The binder covers a largely helical surface of a histidine-containing phosphotransfer protein from Pentapetalae, a group of flowering plants. This surface mixes aliphatic and aromatic side chains with polar and charged ones. All structures and outcomes here are computed, and none has been measured.

Target sequence: MEKKQLHRQIAVMRQSLFDQGYLDEQFVQLEELQDDANPNFVEEVATLYYRDSSRLIHNIEQALEKSPLDFHKLDSYMHQLKGSSSSIGAKKVKAECTQFREYCRTANGEG

Starting design, a 72-residue minibinder: DDDDDDDDDIDEILRKMFLVLLKGYFSIVLLFIALRVLYNDDDDDDNIEEIERAIQQYRDFSQYFDDYFDSQ

Predicted starting complex, target first:
């Protein structure tokens, strides 16, 4: 695949995430912080996000395999994932964490 | 609350919500991998295969989740 075509496909992918609401203007502001003084800023932020979030995703996946579900543990993991997602402008993932946590509270007898 | 009690369906609801979250999460992660080409300004061939793989994985995830939710 030619590099120009690759760049176009990446731009389409990026725009798709904005169109679906997964990214918001905070992500654009994050990208704008990359400049000559900070030429790898987006990659650095991405690395930190992946390190923090991939462990959380793994832990949530494992917790969802158990029966009965440990709603307190799931709520705690989702709280942490929400925080990480907020830091990069992952608007819809953040909202989905909040909604998931509400279900955990309801199942825990918070009706 | 107007859907259902949070009884035996709560596990299915939470697993489904996690799948929706995973689509968004992995799409963002795959975008970050792909953005290394745009913001790294490194035209290095070493990253091109990884980036092409990330774009293909994004398309596969999108198709998989669309199929899953359509079947529900």
């Amino acid at each position: 695949m030619e590099k120009k075509q690759l760049h176009r496909q990446i731009a389409v992918m990026r725009q798709s995430l904005f169109d679906q609401g997964y990214l918001d203007e905070q992500f654009v502001q994050l990208e704008e912080l990359q400049d000559d003084a900070n030429p790898n800023f987006v990659e650095e932020v991405a690395t930190l996000y992946y390190r923090d979030s991939s462990r959380l995703i793994h832990n949530i996946e494992q917790a969802l395999e158990k029966s009965p579900l440990d709603f307190h543990k799931l709520d705690s993991y989702m709280h942490q994932l929400k925080g990480s997602s907020s830091s990069i402008g992952a608007k819809k993932v953040k909202a989905e964490c909040t909604q998931f946590r509400e279900y955990c509270r309801t199942a825990n007898g918070e009706g | 609350d107007d859907d259902d009690d949070d009884d035996d369906d709560i596990d299915e609801i939470l697993r489904k919500m996690f799948l929706v979250l995973l689509k968004g999460y992995f799409s963002i992660v795959l975008l970050f991998i792909a953005l290394r080409v745009l913001y790294n300004d490194d035209d290095d061939d070493d990253n091109i295969e990884e980036i092409e793989r990330a774009i293909q994985q994004y398309r596969d995830f999108s198709q998989y989740f669309d199929d899953y939710f359509d079947s529900q």

The binder's first helix runs from the target's Phe71, Phe100 and Tyr103, past Ile57 and Tyr49, to Phe27 and Ile10. Its second helix lies against the target's first. Each candidate carries changes to the binder and is compared with the parent, the best design so far.

What happens with valine in place of Phe18, serine in place of Tyr25, lysine in place of Asn40 and isoleucine in place of Tyr58?

Result: A large predicted loss, with no reliable placement of the binder. In the parent, Phe18 rests on the target's Ile57, Ile60, Glu61 and Leu64, Tyr25 on its Tyr49, Ser53 and Ile57, and Tyr58 on its Met13 and Leu17. Removing these rings probably strips away buried surface, though no single change can be blamed.

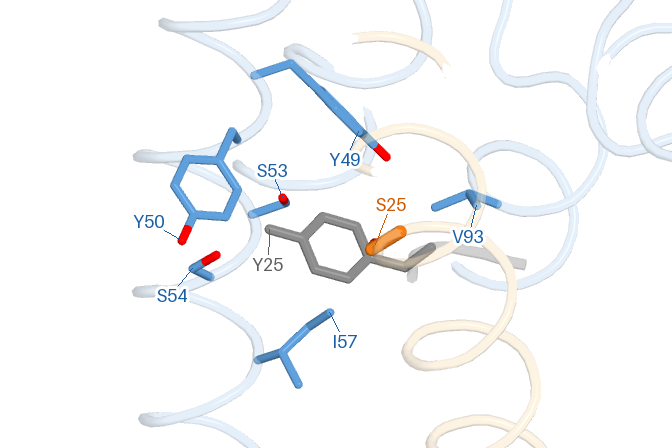
Serine in place of Tyr25 near the target's Tyr49, Ser53 and Ile57, with the old side chain gray, the new one orange and target residues blue. Throughout, dashed lines are the polar contacts of just the one model drawn; only those that persist from model to model count as bonds in the text.

How does the binder fare with glutamate in place of Asp6, arginine in place of Ile13, asparagine in place of Leu14 and leucine in place of Met17?

Result: The calculation strongly disfavors it and settles on no clear binding position. The parent's Ile13, Leu14 and Met17 all touch the target's Tyr103, and Leu14 also meets its Phe71 and Phe100. Polar replacements at 13 and 14 plausibly suit this aromatic patch poorly.

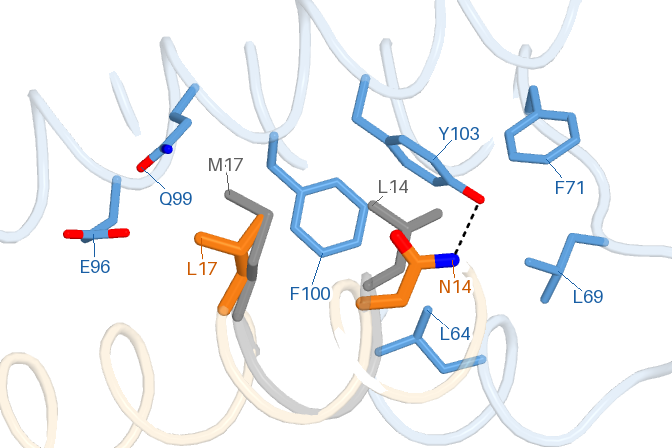
Asparagine in place of Leu14 and leucine in place of Met17, near the target's Phe71, Phe100 and Tyr103.

Does glutamate in place of Asp43 matter?

Result: It is predicted to be tolerated, and the parent stays. Either acid lies against the target's Lys3, so the extra length seems to add little in this binder loop.

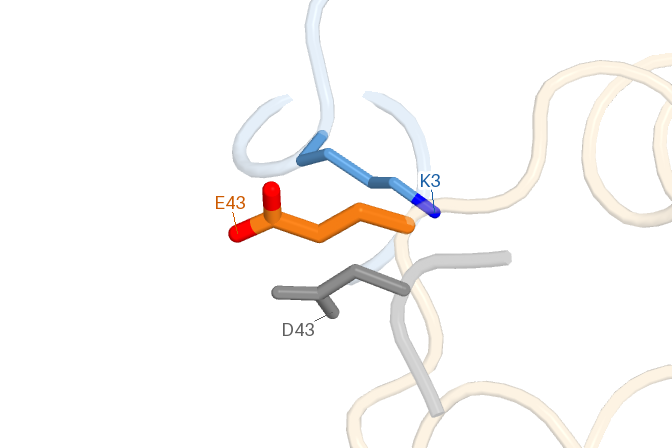
Glutamate in place of Asp43, beside the target's Lys3.

What about isoleucine in place of Met17?

Result: Predicted binding is about the same, so the change is not kept. Isoleucine retains methionine's contacts with the target's Gln99, Phe100 and Tyr103 and adds Glu96, while the binder's Tyr25 loses its hydrogen bond to the target's Ser53. Either hydrophobic shape appears to fit.

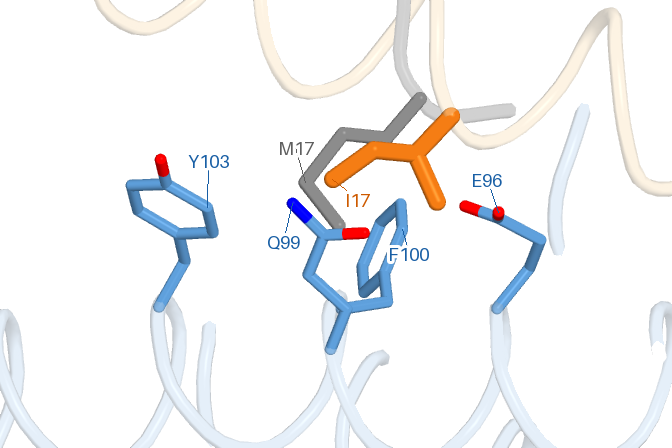
Isoleucine in place of Met17, with the target's Glu96, Gln99, Phe100 and Tyr103.

What follows from glutamine in place of Leu30, tyrosine in place of Phe32, arginine in place of Tyr39 and methionine in place of Ile55?

Result: This candidate is a poorer predicted binder. Tyr32 hydrogen-bonds to the target's Thr47 but leaves Phe27, Val42 and Ile88, which phenylalanine touched. Arg39 bonds to the target's Asn40, giving up tyrosine's hold on Glu31, Gln34 and Val42. The lost packing may outweigh both the new bonds and Met55's closer contact with the target's Gln9 and Met13.

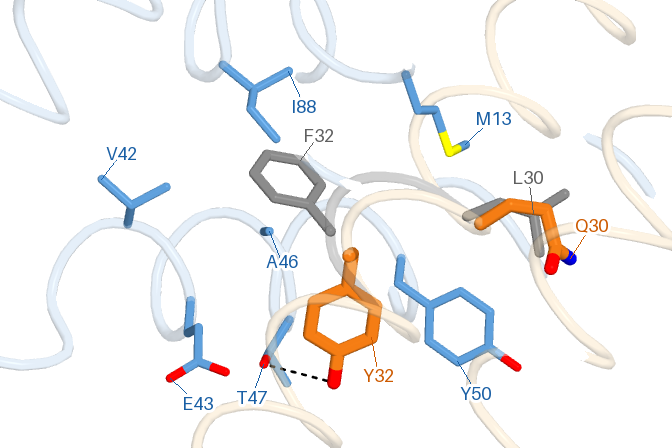
Tyrosine in place of Phe32 and glutamine in place of Leu30, with the target's Met13, Val42, Thr47 and Ile88.

Does valine in place of Leu30 make a difference?

Result: The calculation sees little difference, and the parent stands. Valine sits against the target's Met13, which leucine only grazed, but the binder's Leu31 loses that same partner, perhaps canceling any benefit.

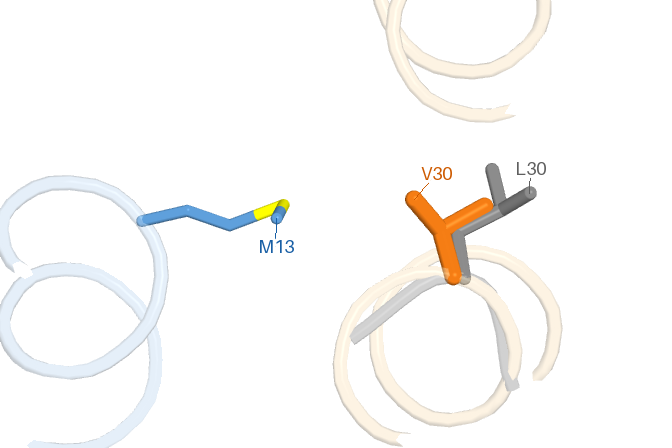
Valine in place of Leu30, beside the target's Met13.

What comes of isoleucine in place of Leu14, asparagine in place of Arg15, tryptophan in place of Phe18 and isoleucine in place of Glu52?

Result: The set is predicted to be tolerated but is not adopted. Ile14 and Trp18 keep their predecessors' target partners, suggesting some freedom of hydrophobic shape. Asn15 lacks arginine's hydrogen bond to the backbone of the target's Leu64, and Ile52 leaves the target's Met1.

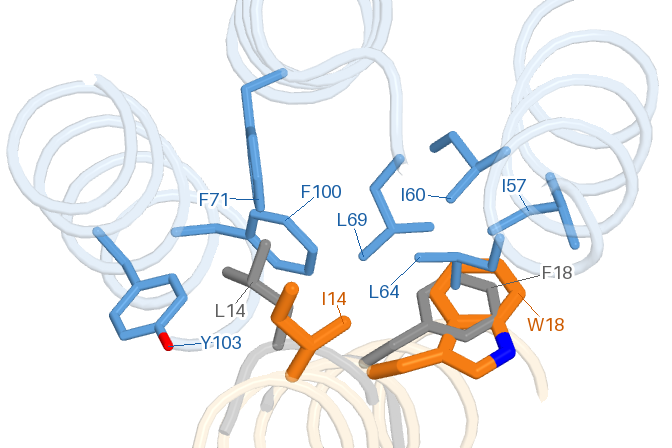
Tryptophan in place of Phe18 and isoleucine in place of Leu14, with the target's Ile57, Leu64, Phe71 and Phe100.

How does leucine in place of Phe32 compare?

Result: Predicted binding holds level, and the parent remains. Leucine keeps the target's Phe27 and Ala46 and trades Val42 and Ile88 for Tyr49. A ring seems optional in this nonpolar site.

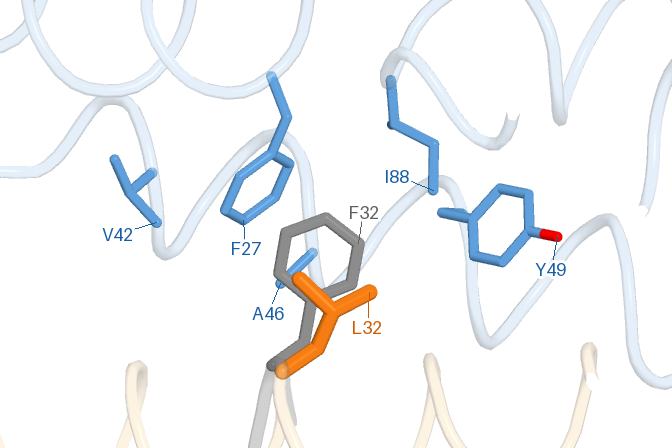
Leucine in place of Phe32, among the target's Phe27, Ala46 and Tyr49.

What is the effect of phenylalanine in place of Lys23, leucine in place of Gly24, isoleucine in place of Val29 and isoleucine in place of Glu52?

Result: Together they are predicted to weaken binding. Phe23 and Leu24 press on the target's Tyr22, previously only brushed, and Ile29 adds its Tyr49. Meanwhile the binder's Ser27, Leu31 and Tyr39 lose contacts. Added bulk may prop the helix away, but the contacts do not establish a cause.

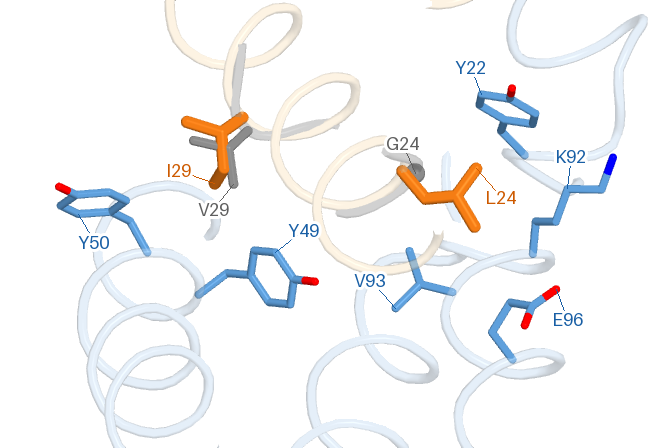
Leucine in place of Gly24 and isoleucine in place of Val29, near the target's Tyr22, Tyr49, Tyr50 and Val93.

What does tyrosine in place of Ile51 do?

Result: It brings a predicted gain, and this candidate becomes the parent. Isoleucine, on the second helix, touched the target's Leu6 and Ile10. Tyrosine keeps Leu6, exchanges Ile10 for Met13 and hydrogen-bonds to Gln9. A ring with a polar tip probably suits this mixed surface.

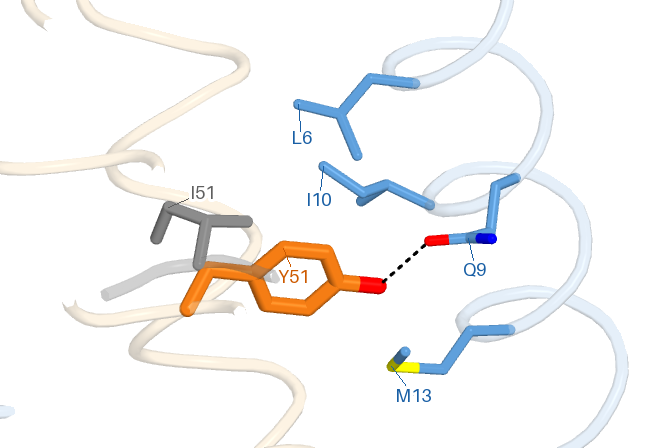
Tyrosine in place of Ile51, with the target's Leu6, Gln9, Ile10 and Met13.

With Tyr51 carried forward, what about histidine in place of Asn40?

Result: The change is neutral in the calculation and is left behind. Asparagine had no lasting target contact, whereas histidine hydrogen-bonds to the target's Glu43. A bond from a loop may be worth little when water competes for it.

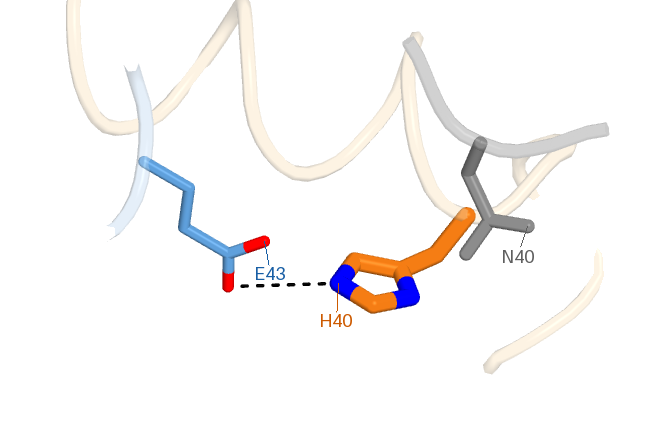
Histidine in place of Asn40, beside the target's Glu43.

How does lysine in place of Leu14 fare?

Result: It is predicted to be severely damaging, leaving no dependable model of the complex. Leucine nestled among the target's Phe71, Phe100 and Tyr103, where burying a charge is probably costly. This lone change fits the earlier candidates, in which the set containing isoleucine here was tolerated and the one containing asparagine was not.

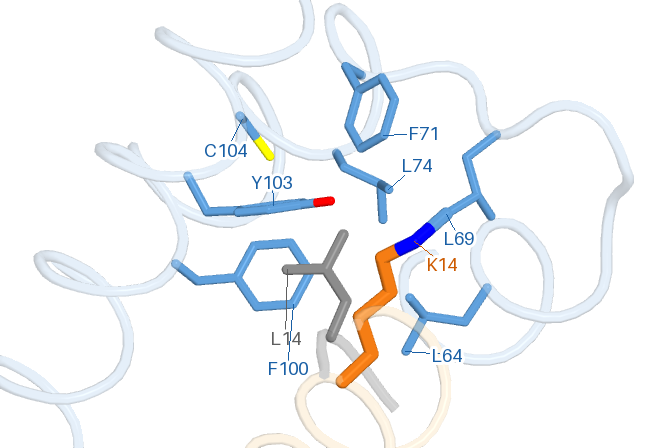
Lysine in place of Leu14, near the target's Phe71, Phe100 and Tyr103.

What happens with leucine in place of Met17, leucine in place of Tyr25, phenylalanine in place of Val29 and glutamine in place of Val37?

Result: The candidate is a far poorer predicted binder. Leu17 keeps methionine's partners, but Leu25 loses tyrosine's hydrogen bonds to the target's Ser53 and Ser54, and Phe29 spreads onto Ser53 and Ile57 in that same patch. Gln37 gives up valine's packing on the target's Leu6 and Ile10. Any of these shifts could contribute.

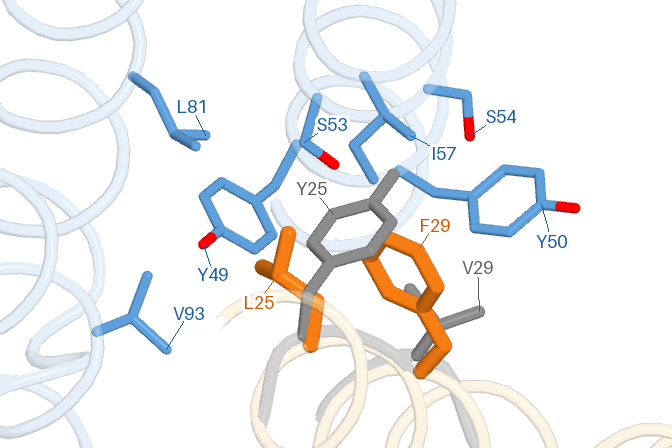
Leucine in place of Tyr25 and phenylalanine in place of Val29, with the target's Tyr49, Tyr50, Ser53 and Ile57.

What about isoleucine in place of Met17, phenylalanine in place of Tyr25, threonine in place of Ser27 and methionine in place of Leu38?

Result: The combination is predicted to strengthen binding, and all four changes pass into the new parent. Phe25 gives up tyrosine's hydrogen bonds but keeps its packing and adds the target's Tyr50. Thr27 meets the target's Leu17 and Tyr22, where serine only skimmed Leu17. Ile17 again adds the target's Glu96, and Met38 keeps its His7 and Ile10. Closer nonpolar packing may explain the gain, which comes even though Tyr51 loses its bond to the target's Gln9. No change can be credited separately, and Ile17 alone was neutral earlier.

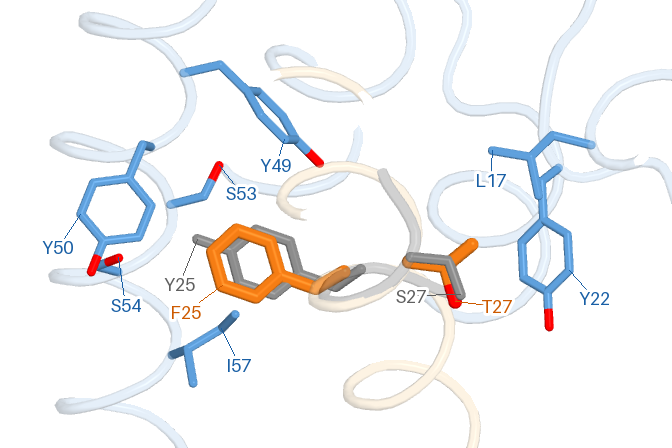
Phenylalanine in place of Tyr25 and threonine in place of Ser27, with the target's Leu17, Tyr22, Tyr49, Tyr50 and Ile57.

What follows from glycine in place of Asp6, glycine in place of Ala34, glutamine in place of Leu35 and phenylalanine in place of Tyr51?

Result: A steep predicted loss, with the binder's placement uncertain. In the parent, Ala34 touches the target's Ile10 and Met13, Leu35 its Phe27, and Tyr51 its Leu6 and Met13. Glycines may loosen the helix and glutamine may suit Phe27 poorly, so the missing hydroxyl at 51 cannot be singled out.

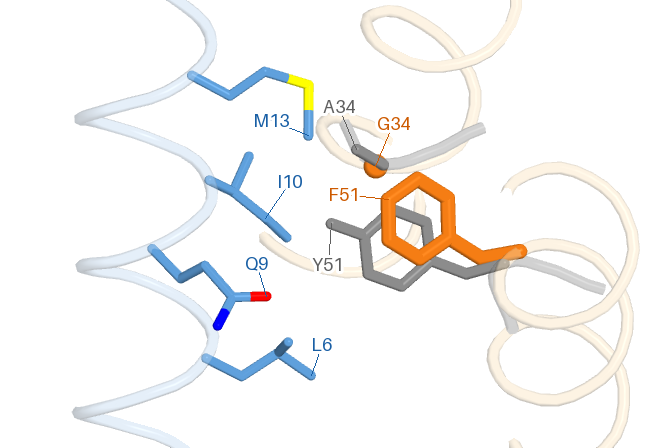
Phenylalanine in place of Tyr51 and glycine in place of Ala34, overlaid on the parent's pose near the target's Leu6, Gln9, Ile10 and Met13.

Does arginine in place of Asp11 matter?

Result: It is strongly disfavored by the calculation. Aspartate lay against the target's Leu69. Arginine instead bonds to the backbone of the target's Leu64, a bond the binder's Arg15 loses. The binder shifts and its Leu14 leaves the target's Phe71, so the new bond may come at the expense of hydrophobic fit.

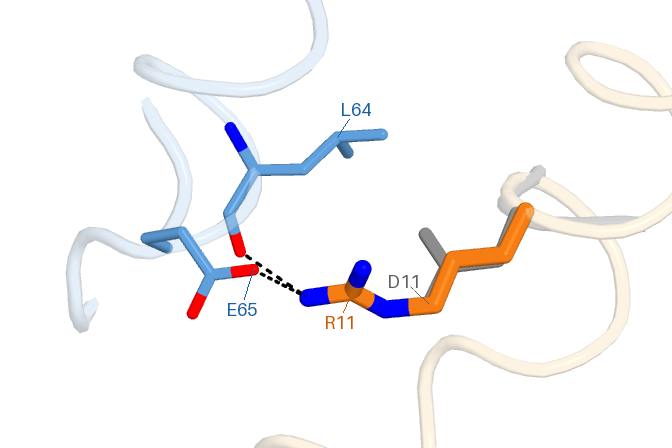
Arginine in place of Asp11 near the target's Leu64 and Glu65, with the parent overlaid on the candidate's pose.

The best design overall carries Ile17, Phe25, Thr27, Met38 and Tyr51. It is a far better predicted binder than the starting design, with a confidently modelled interface.

Final design: DDDDDDDDDIDEILRKIFLVLLKGFFTIVLLFIALRVMYNDDDDDDNIEEYERAIQQYRDFSQYFDDYFDSQ

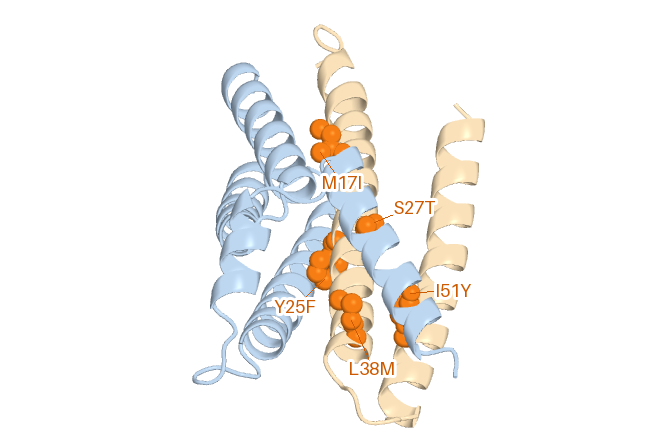
The whole final complex, with the target pale blue, the binder pale orange and side chains that differ from the start as orange spheres.

For this target, the predictions favor a long hydrophobic helical face. The clearest requirement is a nonpolar side chain at binder position 14, against the target's Phe71, Phe100 and Tyr103, with methionine or isoleucine nearby at 17. Rings at 18 and 25 appear to suit the target's Ile57 and its neighbors, and the one at 25 needs no hydroxyl. The binder's Leu21 rests on the target's Met78 and Leu81, while phenylalanine or leucine serves at 32, by the target's Phe27. Tyrosine is favored at 51, over the target's Leu6 and Met13, and Thr27 and Met38 belong to a favored combination.

The calculations argue against lysine at 14 and arginine at 11. Less certainly, since these changes came in groups, they discourage shrinking the rings at 18 and 25, adding bulk at 23, 24 and 29, and putting glycine or polar residues at 34, 35 and 37. An added hydrogen bond is no assurance of a predicted gain, especially if hydrophobic packing is lost along with it.